# Mutating a minibinder against an Xcc1710-like domain

The target is an Xcc1710-like domain-containing protein from Thiohalobacter, and the binder is a helical miniprotein of 69 residues.

Target sequence: MHPGAAGDYLVSMHFAQDTNTGSYAIRGYGPGEIRINEDVYRESLIISATRLSTDWPPETMAELQLEHIDVLLGMEPEILVLGTGASLRFPQAAIMHRVQAAGVGLEVMDTAAACRTFAVLASEDRNVVAALMMI

Starting binder: DDDDEERKEELEERFNEFKEKYAPTLDDRSLKKIERFFKKFLEIARIFGFDPDDVERLLRILLRLLRRR

Predicted complex (target, then binder):
């Protein structure tokens, strides 16, 4: 009962904790929004086949810092897809080095491409994590 | 519909270019997996609409994932 009712709790933290046992799928995207399953999101988010979180703070590449990357690495991805918003922007060298040092494959692309990439890769039953900034 | 067929043909052309470039370095098992992956990719591309440049990127990612088997 309580876990099923937790979806009425505060903020995305409980939303991510109260997710169904099914998988998350990106169903669409456009300026300022990404549709995941039956819901539309308008803020930066982390998605994998089994987790979805809107607690990820950087809204733009200029705001991206090592602490935000460490959250992603804690999910132990095989591949990390970083969607950089409306256009491709590369992260700072320190971030690139941190991900490389963790042995994680990093793919950096604009968010539209990241949505398409995640949609295909999620069907392969692998631990793919996407961190997506809005377009 | 004509745009969908033209886009599919471009994706298939890029996939064939990828196969010509990398097939000599792949065993038959890996090549079959790449071919199955491309069929799934085409199915999803009808929904999202893919840029032909996505093909090589996605296949390189798949090759990396295959190394982990």

The site centers on a target helix bearing Arg116, Thr117, Ala119, Val120 and Leu121. Around it lie strands carrying Arg27 to Tyr29, Ile79 and Glu107, and loops carrying Glu78, Asp125 and Arg126. The binder meets this surface with its second and third helices and the loop between them.

All structures and outcomes here come from computed models of the complex, not from measurements. Each mutant is compared with the parent, the best design so far.

## Phe48Tyr/Arg64Glu

This mutant ranks worse than the starting design. In the binder's loop, Tyr48 adds hydrogen bonding to the backbone of target Arg27 and Gly28 but gives up the phenylalanine's contact with Ile26 and Ala119. On helix 3, Glu64 cannot keep the arginine's salt bridge to target Glu107. Either loss could be responsible.

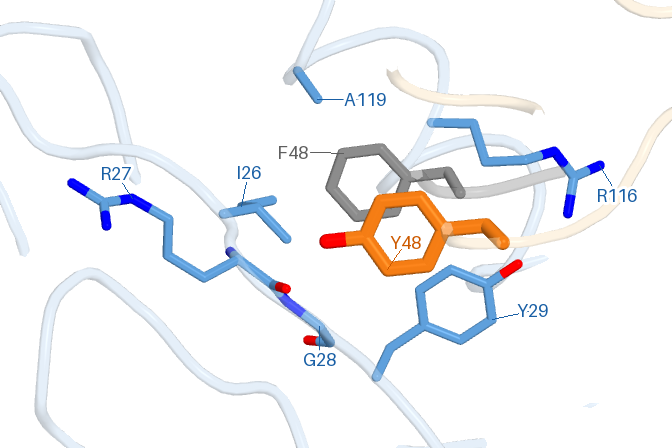
Phe48Tyr near target Arg27, Gly28, Tyr29 and Arg116, with the old side chain gray, the new one orange and target residues blue. Throughout, dashed lines are the polar contacts of just the one model drawn; only those that persist from model to model count as bonds in the text.

## Phe50His/Leu66Asn

The ranking is essentially unchanged, and the parent stays. In this model, neither phenylalanine nor histidine at loop position 50 holds a lasting contact with the target. Asn66, on helix 3, turns a glancing touch on target Arg126 into a hydrogen bond, with no evident net gain.

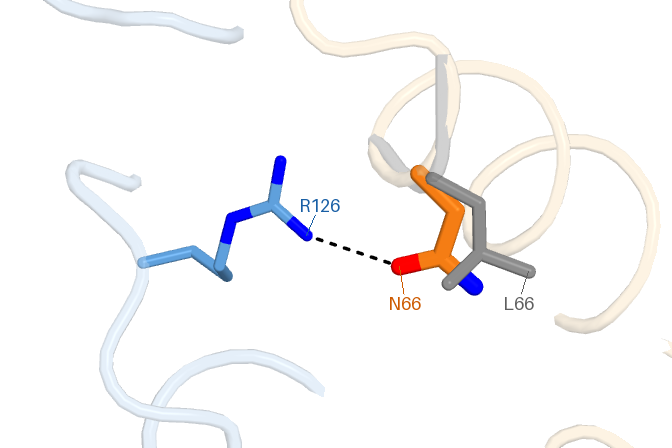
Leu66Asn beside target Arg126.

## Lys33Met/Gly49Ala

The calculation favors this pair, which becomes the new parent. Met33, on helix 2, only grazes target Arg126, and Ala49 brushes Arg116 much as glycine did.

The benefit may be indirect, since alanine restricts a loop more than glycine does. Elsewhere, binder Arg36 gains a salt bridge to target Asp125, Leu58 reaches target Leu121, and Arg57 no longer crowds the like-charged target Arg116.

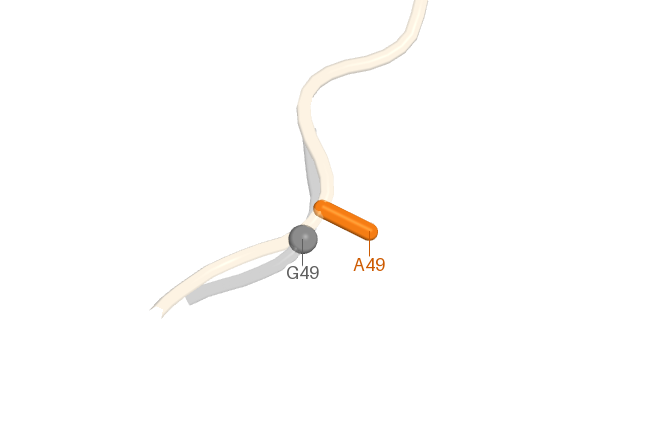
Gly49Ala, with no target residue close enough to draw.

## Asp54Val/Arg68His

This mutant ranks far worse. Both positions are on helix 3. Valine cannot replace Asp54's salt bridge to target Arg116, while the shorter His68 loses the arginine's contact with target Glu78 and its hydrogen bond to the Gly103 backbone. The helix gives up polar anchors at both ends, a plausible cause of the drop.

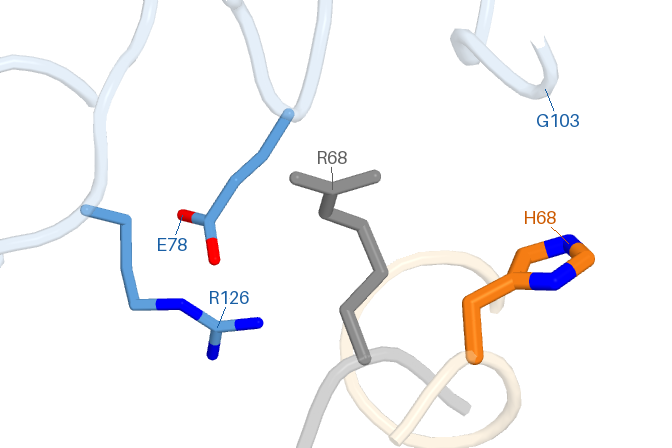
Arg68His with target Glu78, Gly103 and Arg126.

## Phe41Tyr/Leu58Phe

The calculation strongly disfavors these two. Tyr41, on helix 2, still rests against target Val120. On helix 3, Leu58 fits against target Thr117, Val120 and Leu121, whereas Phe58 keeps only Val120. Binder Phe50, which in this parent leans on target Arg116 and Val120, also loses its hold. The larger side chains may disturb a snug hydrophobic cluster.

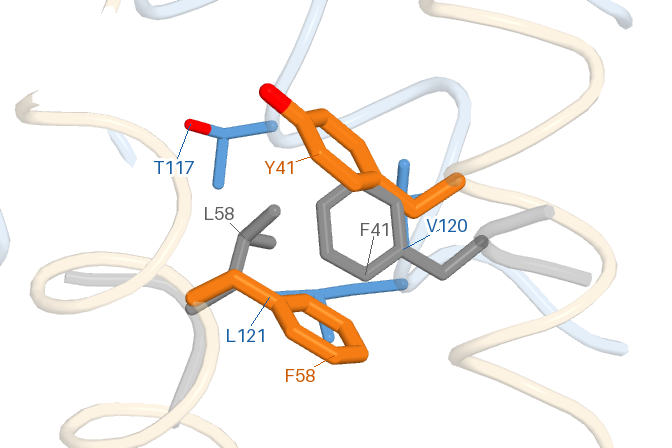
Leu58Phe and Phe41Tyr around target Thr117, Val120 and Leu121.

## Ile44Asn/Phe48Leu

The result ranks far below the parent. Ile44, on helix 2, covers target Ala119 and Val120, but the polar asparagine scarcely reaches Ala119. Leu48 gains a backbone hydrogen bond to target Tyr29 while letting go of Gly28 and Ala119. Together they cover less nonpolar surface, which probably explains the fall.

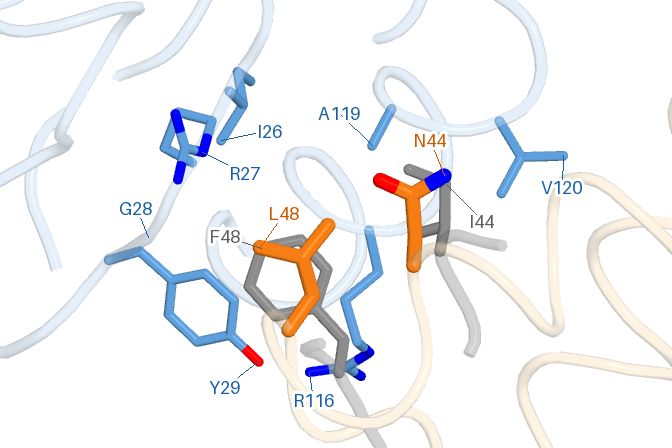
Phe48Leu and Ile44Asn near target Tyr29, Arg116, Ala119 and Val120.

## Glu12Arg/Arg69Gln

This mutant ranks better and takes over as parent. Position 12, on helix 1, does not engage the target with either side chain. The terminal Gln69 lightly touches target Arg126, and binder Lys40 gains a hydrogen bond to the backbone of target Ala122. Removing a positive charge near Arg126 might help, but the contacts do not establish which mutation matters.

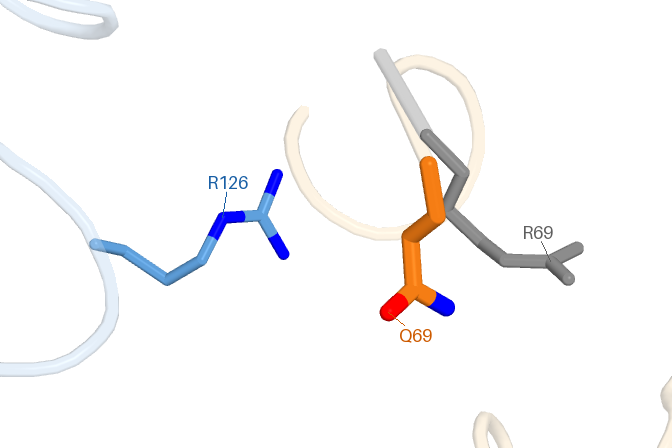
Arg69Gln beside target Arg126.

## Glu10Ala/Glu20Arg

Here the ranking is much worse. Both positions lie on helix 1 and have no stable target contact before or after. At the interface, binder Lys40 leaves target Val120 and Ala122 for a salt bridge with Glu124, and Arg57 again approaches target Arg116. The contacts do not reveal how these distant mutations act.

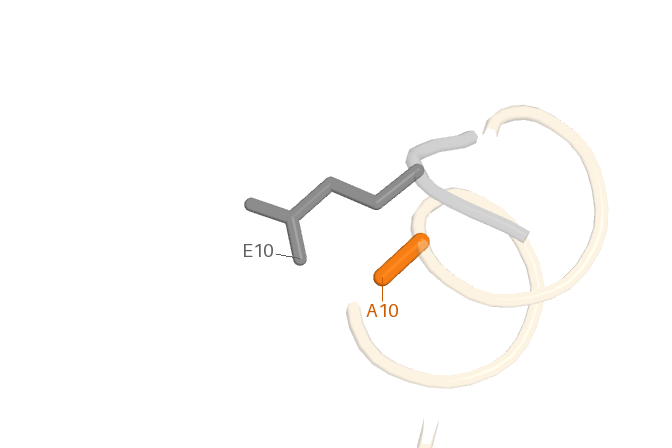
Glu10Ala, with no target residue within drawing range.

## Phe50Ile/Leu58Ile

The pair is heavily disfavored by the calculation. Ile58 retains leucine's partners, target Thr117, Val120 and Leu121. Ile50 keeps target Arg116 but no longer reaches Val120. The lost reach is the more visible suspect, although isoleucine's branching could also suit helix 3 less well.

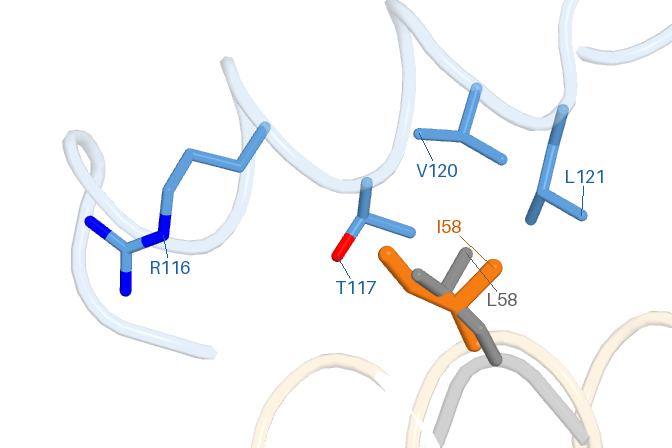
Leu58Ile among target Arg116, Thr117, Val120 and Leu121.

## Leu58Ile/Leu65His

This combination ranks worse. Ile58 again preserves its contacts. Farther along helix 3, Leu65 lies against target Glu78, Ile79 and Arg126, with a backbone hydrogen bond to Arg126. His65 keeps Ile79 but shifts toward Gly105 and hydrogen bonds to Glu107. Binder Arg60 loses its salt bridge to that glutamate, so the new bond may simply displace a useful one.

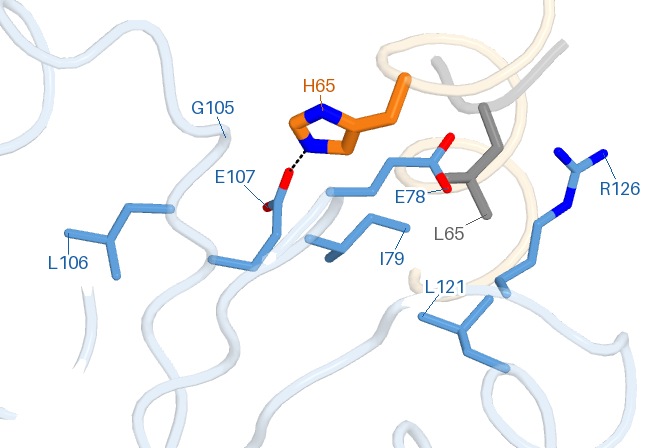
Leu65His with target Glu78, Ile79, Gly105, Glu107 and Arg126.

## Ile47Arg/Leu58Ile

The calculation disfavors this mutant. Ile47, on helix 2, skims target Arg27, while arginine there finds no lasting partner, perhaps because like charges repel. Ile58 keeps its neighbors, but binder Lys40 slips from target Val120 and Ala122. Every mutant with Ile58 falls behind, though none tests it alone.

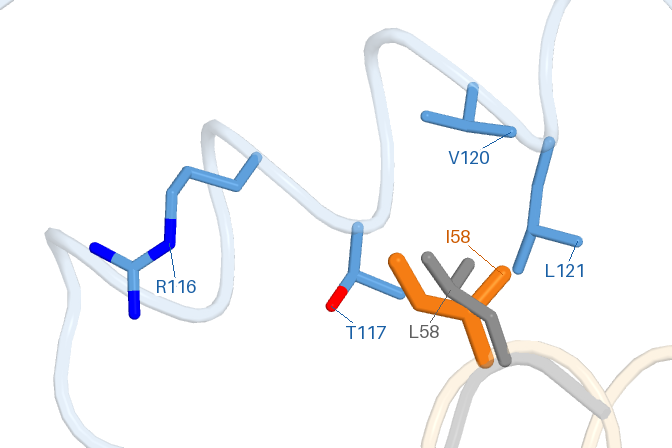
Leu58Ile facing target Thr117, Val120 and Leu121.

## Ile47Arg/Arg68Lys

These mutations rank worse than the parent. Arg47 makes only marginal contact with target Ile26 and Arg27, and its neighbor Phe48 loses target Ala119. Lys68 preserves the hydrogen bond to the target's Gly103 backbone and adds one to the Glu78 backbone. That points tentatively to Arg47 as the liability.

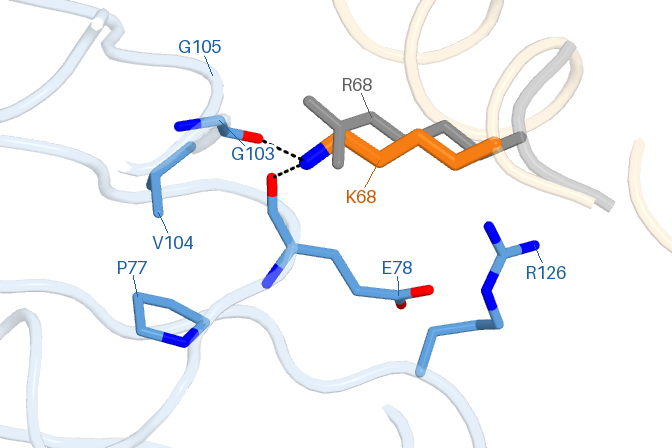
Arg68Lys near target Glu78, Gly103 and Arg126.

## Phe37Leu/Phe50Ile

This mutant ranks much worse. On helix 2, Leu37 keeps target Val120 but trades the hydrophobic Leu121 for Glu124. Ile50 again falls short of Val120. Binder Leu58 also loses target Thr117, and Ile61 loses Ile79, suggesting that removing both rings unsettles the wider packing.

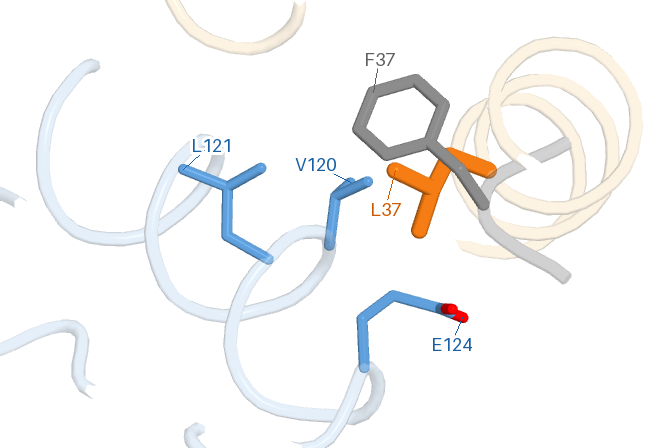
Phe37Leu with target Val120, Leu121 and Glu124.

## Phe48Leu/Gln69Asp

The calculation strongly disfavors the change. Leu48 retains target Tyr29 and Arg116 but loses Arg27, Gly28 and Ala119, apparently unable to cover what a flat ring does. Asp69 forms a salt bridge with target Arg126, at the price of sitting near the negative Glu78.

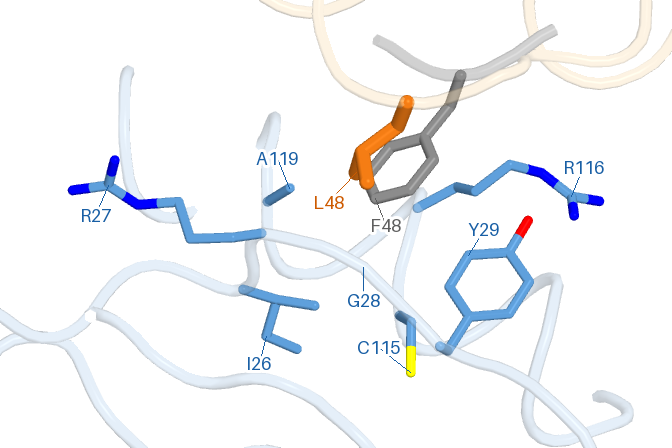
Phe48Leu near target Arg27, Gly28, Tyr29, Arg116 and Ala119.

## Glu9Arg/Phe50Ile

The mutant ranks far worse. Position 9, on helix 1, stays clear of the target, and the only contact change is Ile50's loss of target Val120. All the Ile50 mutants share this loss and a steep drop, suggesting that the reach matters in this parent. Histidine, also a flat ring, was tolerated in the starting design, before position 50 engaged the target. An effect of Arg9 cannot be excluded.

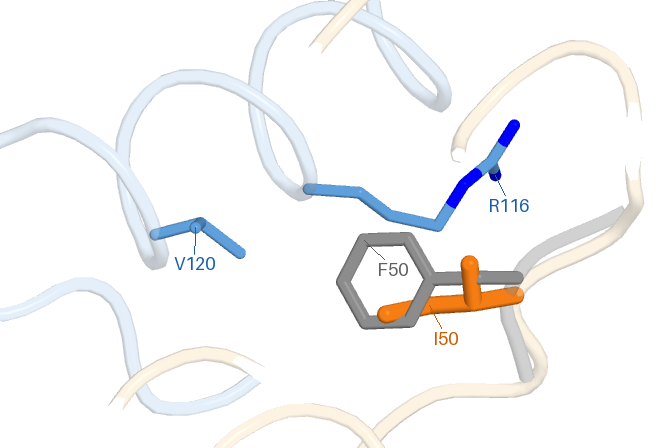
Phe50Ile beside target Arg116 and Val120.

## Ala49Leu/Arg60Lys

This pair is sharply disfavored by the calculation. Leu49 adds bulk to the loop yet only brushes target Tyr29 and Arg116. On helix 3, Lys60 keeps arginine's charge but loses its salt bridge to target Glu107, perhaps for want of reach. Binder Lys40 also leaves target Val120 and Ala122, so several losses may contribute.

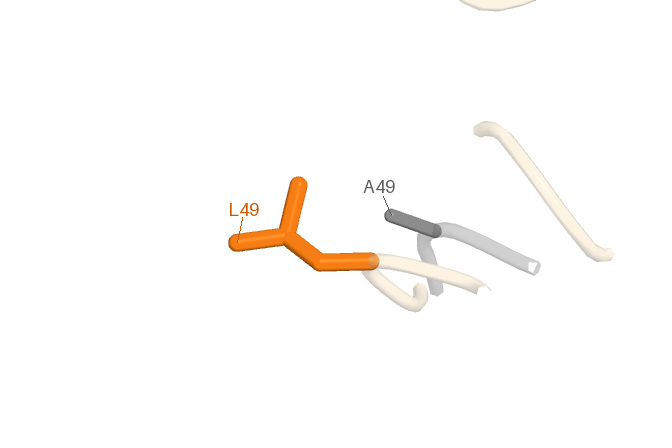
Ala49Leu, with no target residue near enough to show.

## The final design

The best design carries Glu12Arg/Lys33Met/Gly49Ala/Arg69Gln. It ranks far better than the start, and its interface is predicted with confidence. None of the four new side chains makes a substantial target contact, so they may work by helping existing residues settle.

Final binder: DDDDEERKEELRERFNEFKEKYAPTLDDRSLKMIERFFKKFLEIARIFAFDPDDVERLLRILLRLLRRQ

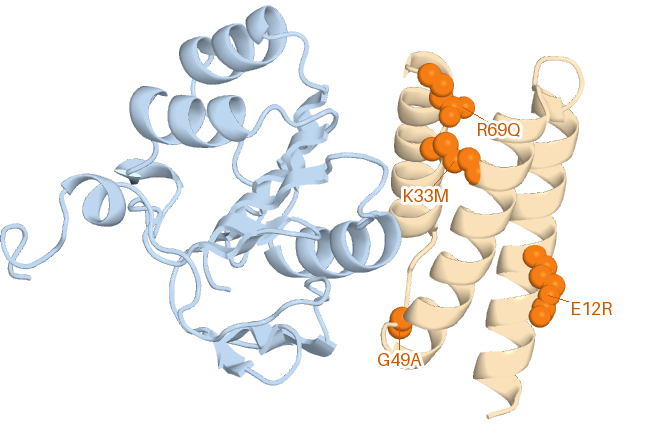
The final complex, with the target pale blue, the binder pale orange and side chains that differ from the start as orange spheres.

## What this target wants

The predictions favor a hydrophobic cluster around target Val120 and Leu121, made from binder Phe37, Phe41, Ile44, Phe50 and Leu58. Beside it, Phe48 spans the target's Arg27 to Tyr29 strand and the helix at Arg116 and Ala119, while Ile61 and Leu65 cover target Ile79.

Around the rim, the models favor complementary charges: binder Asp54 for target Arg116, Arg60 and Arg64 for Glu107, and Arg36 for Asp125. Binder Lys40 and Arg68 have the length to hydrogen bond to the target backbone at Ala122 and Gly103.

Because the mutations come in pairs, individual preferences remain inferences. The predictions argue against shrinking the interface phenylalanines, reshaping Leu58, putting polar residues at 44 or 65, placing arginine at 47, or breaking salt bridges to Arg116 and Glu107. A new hydrogen bond or salt bridge is not expected to make up for lost packing here.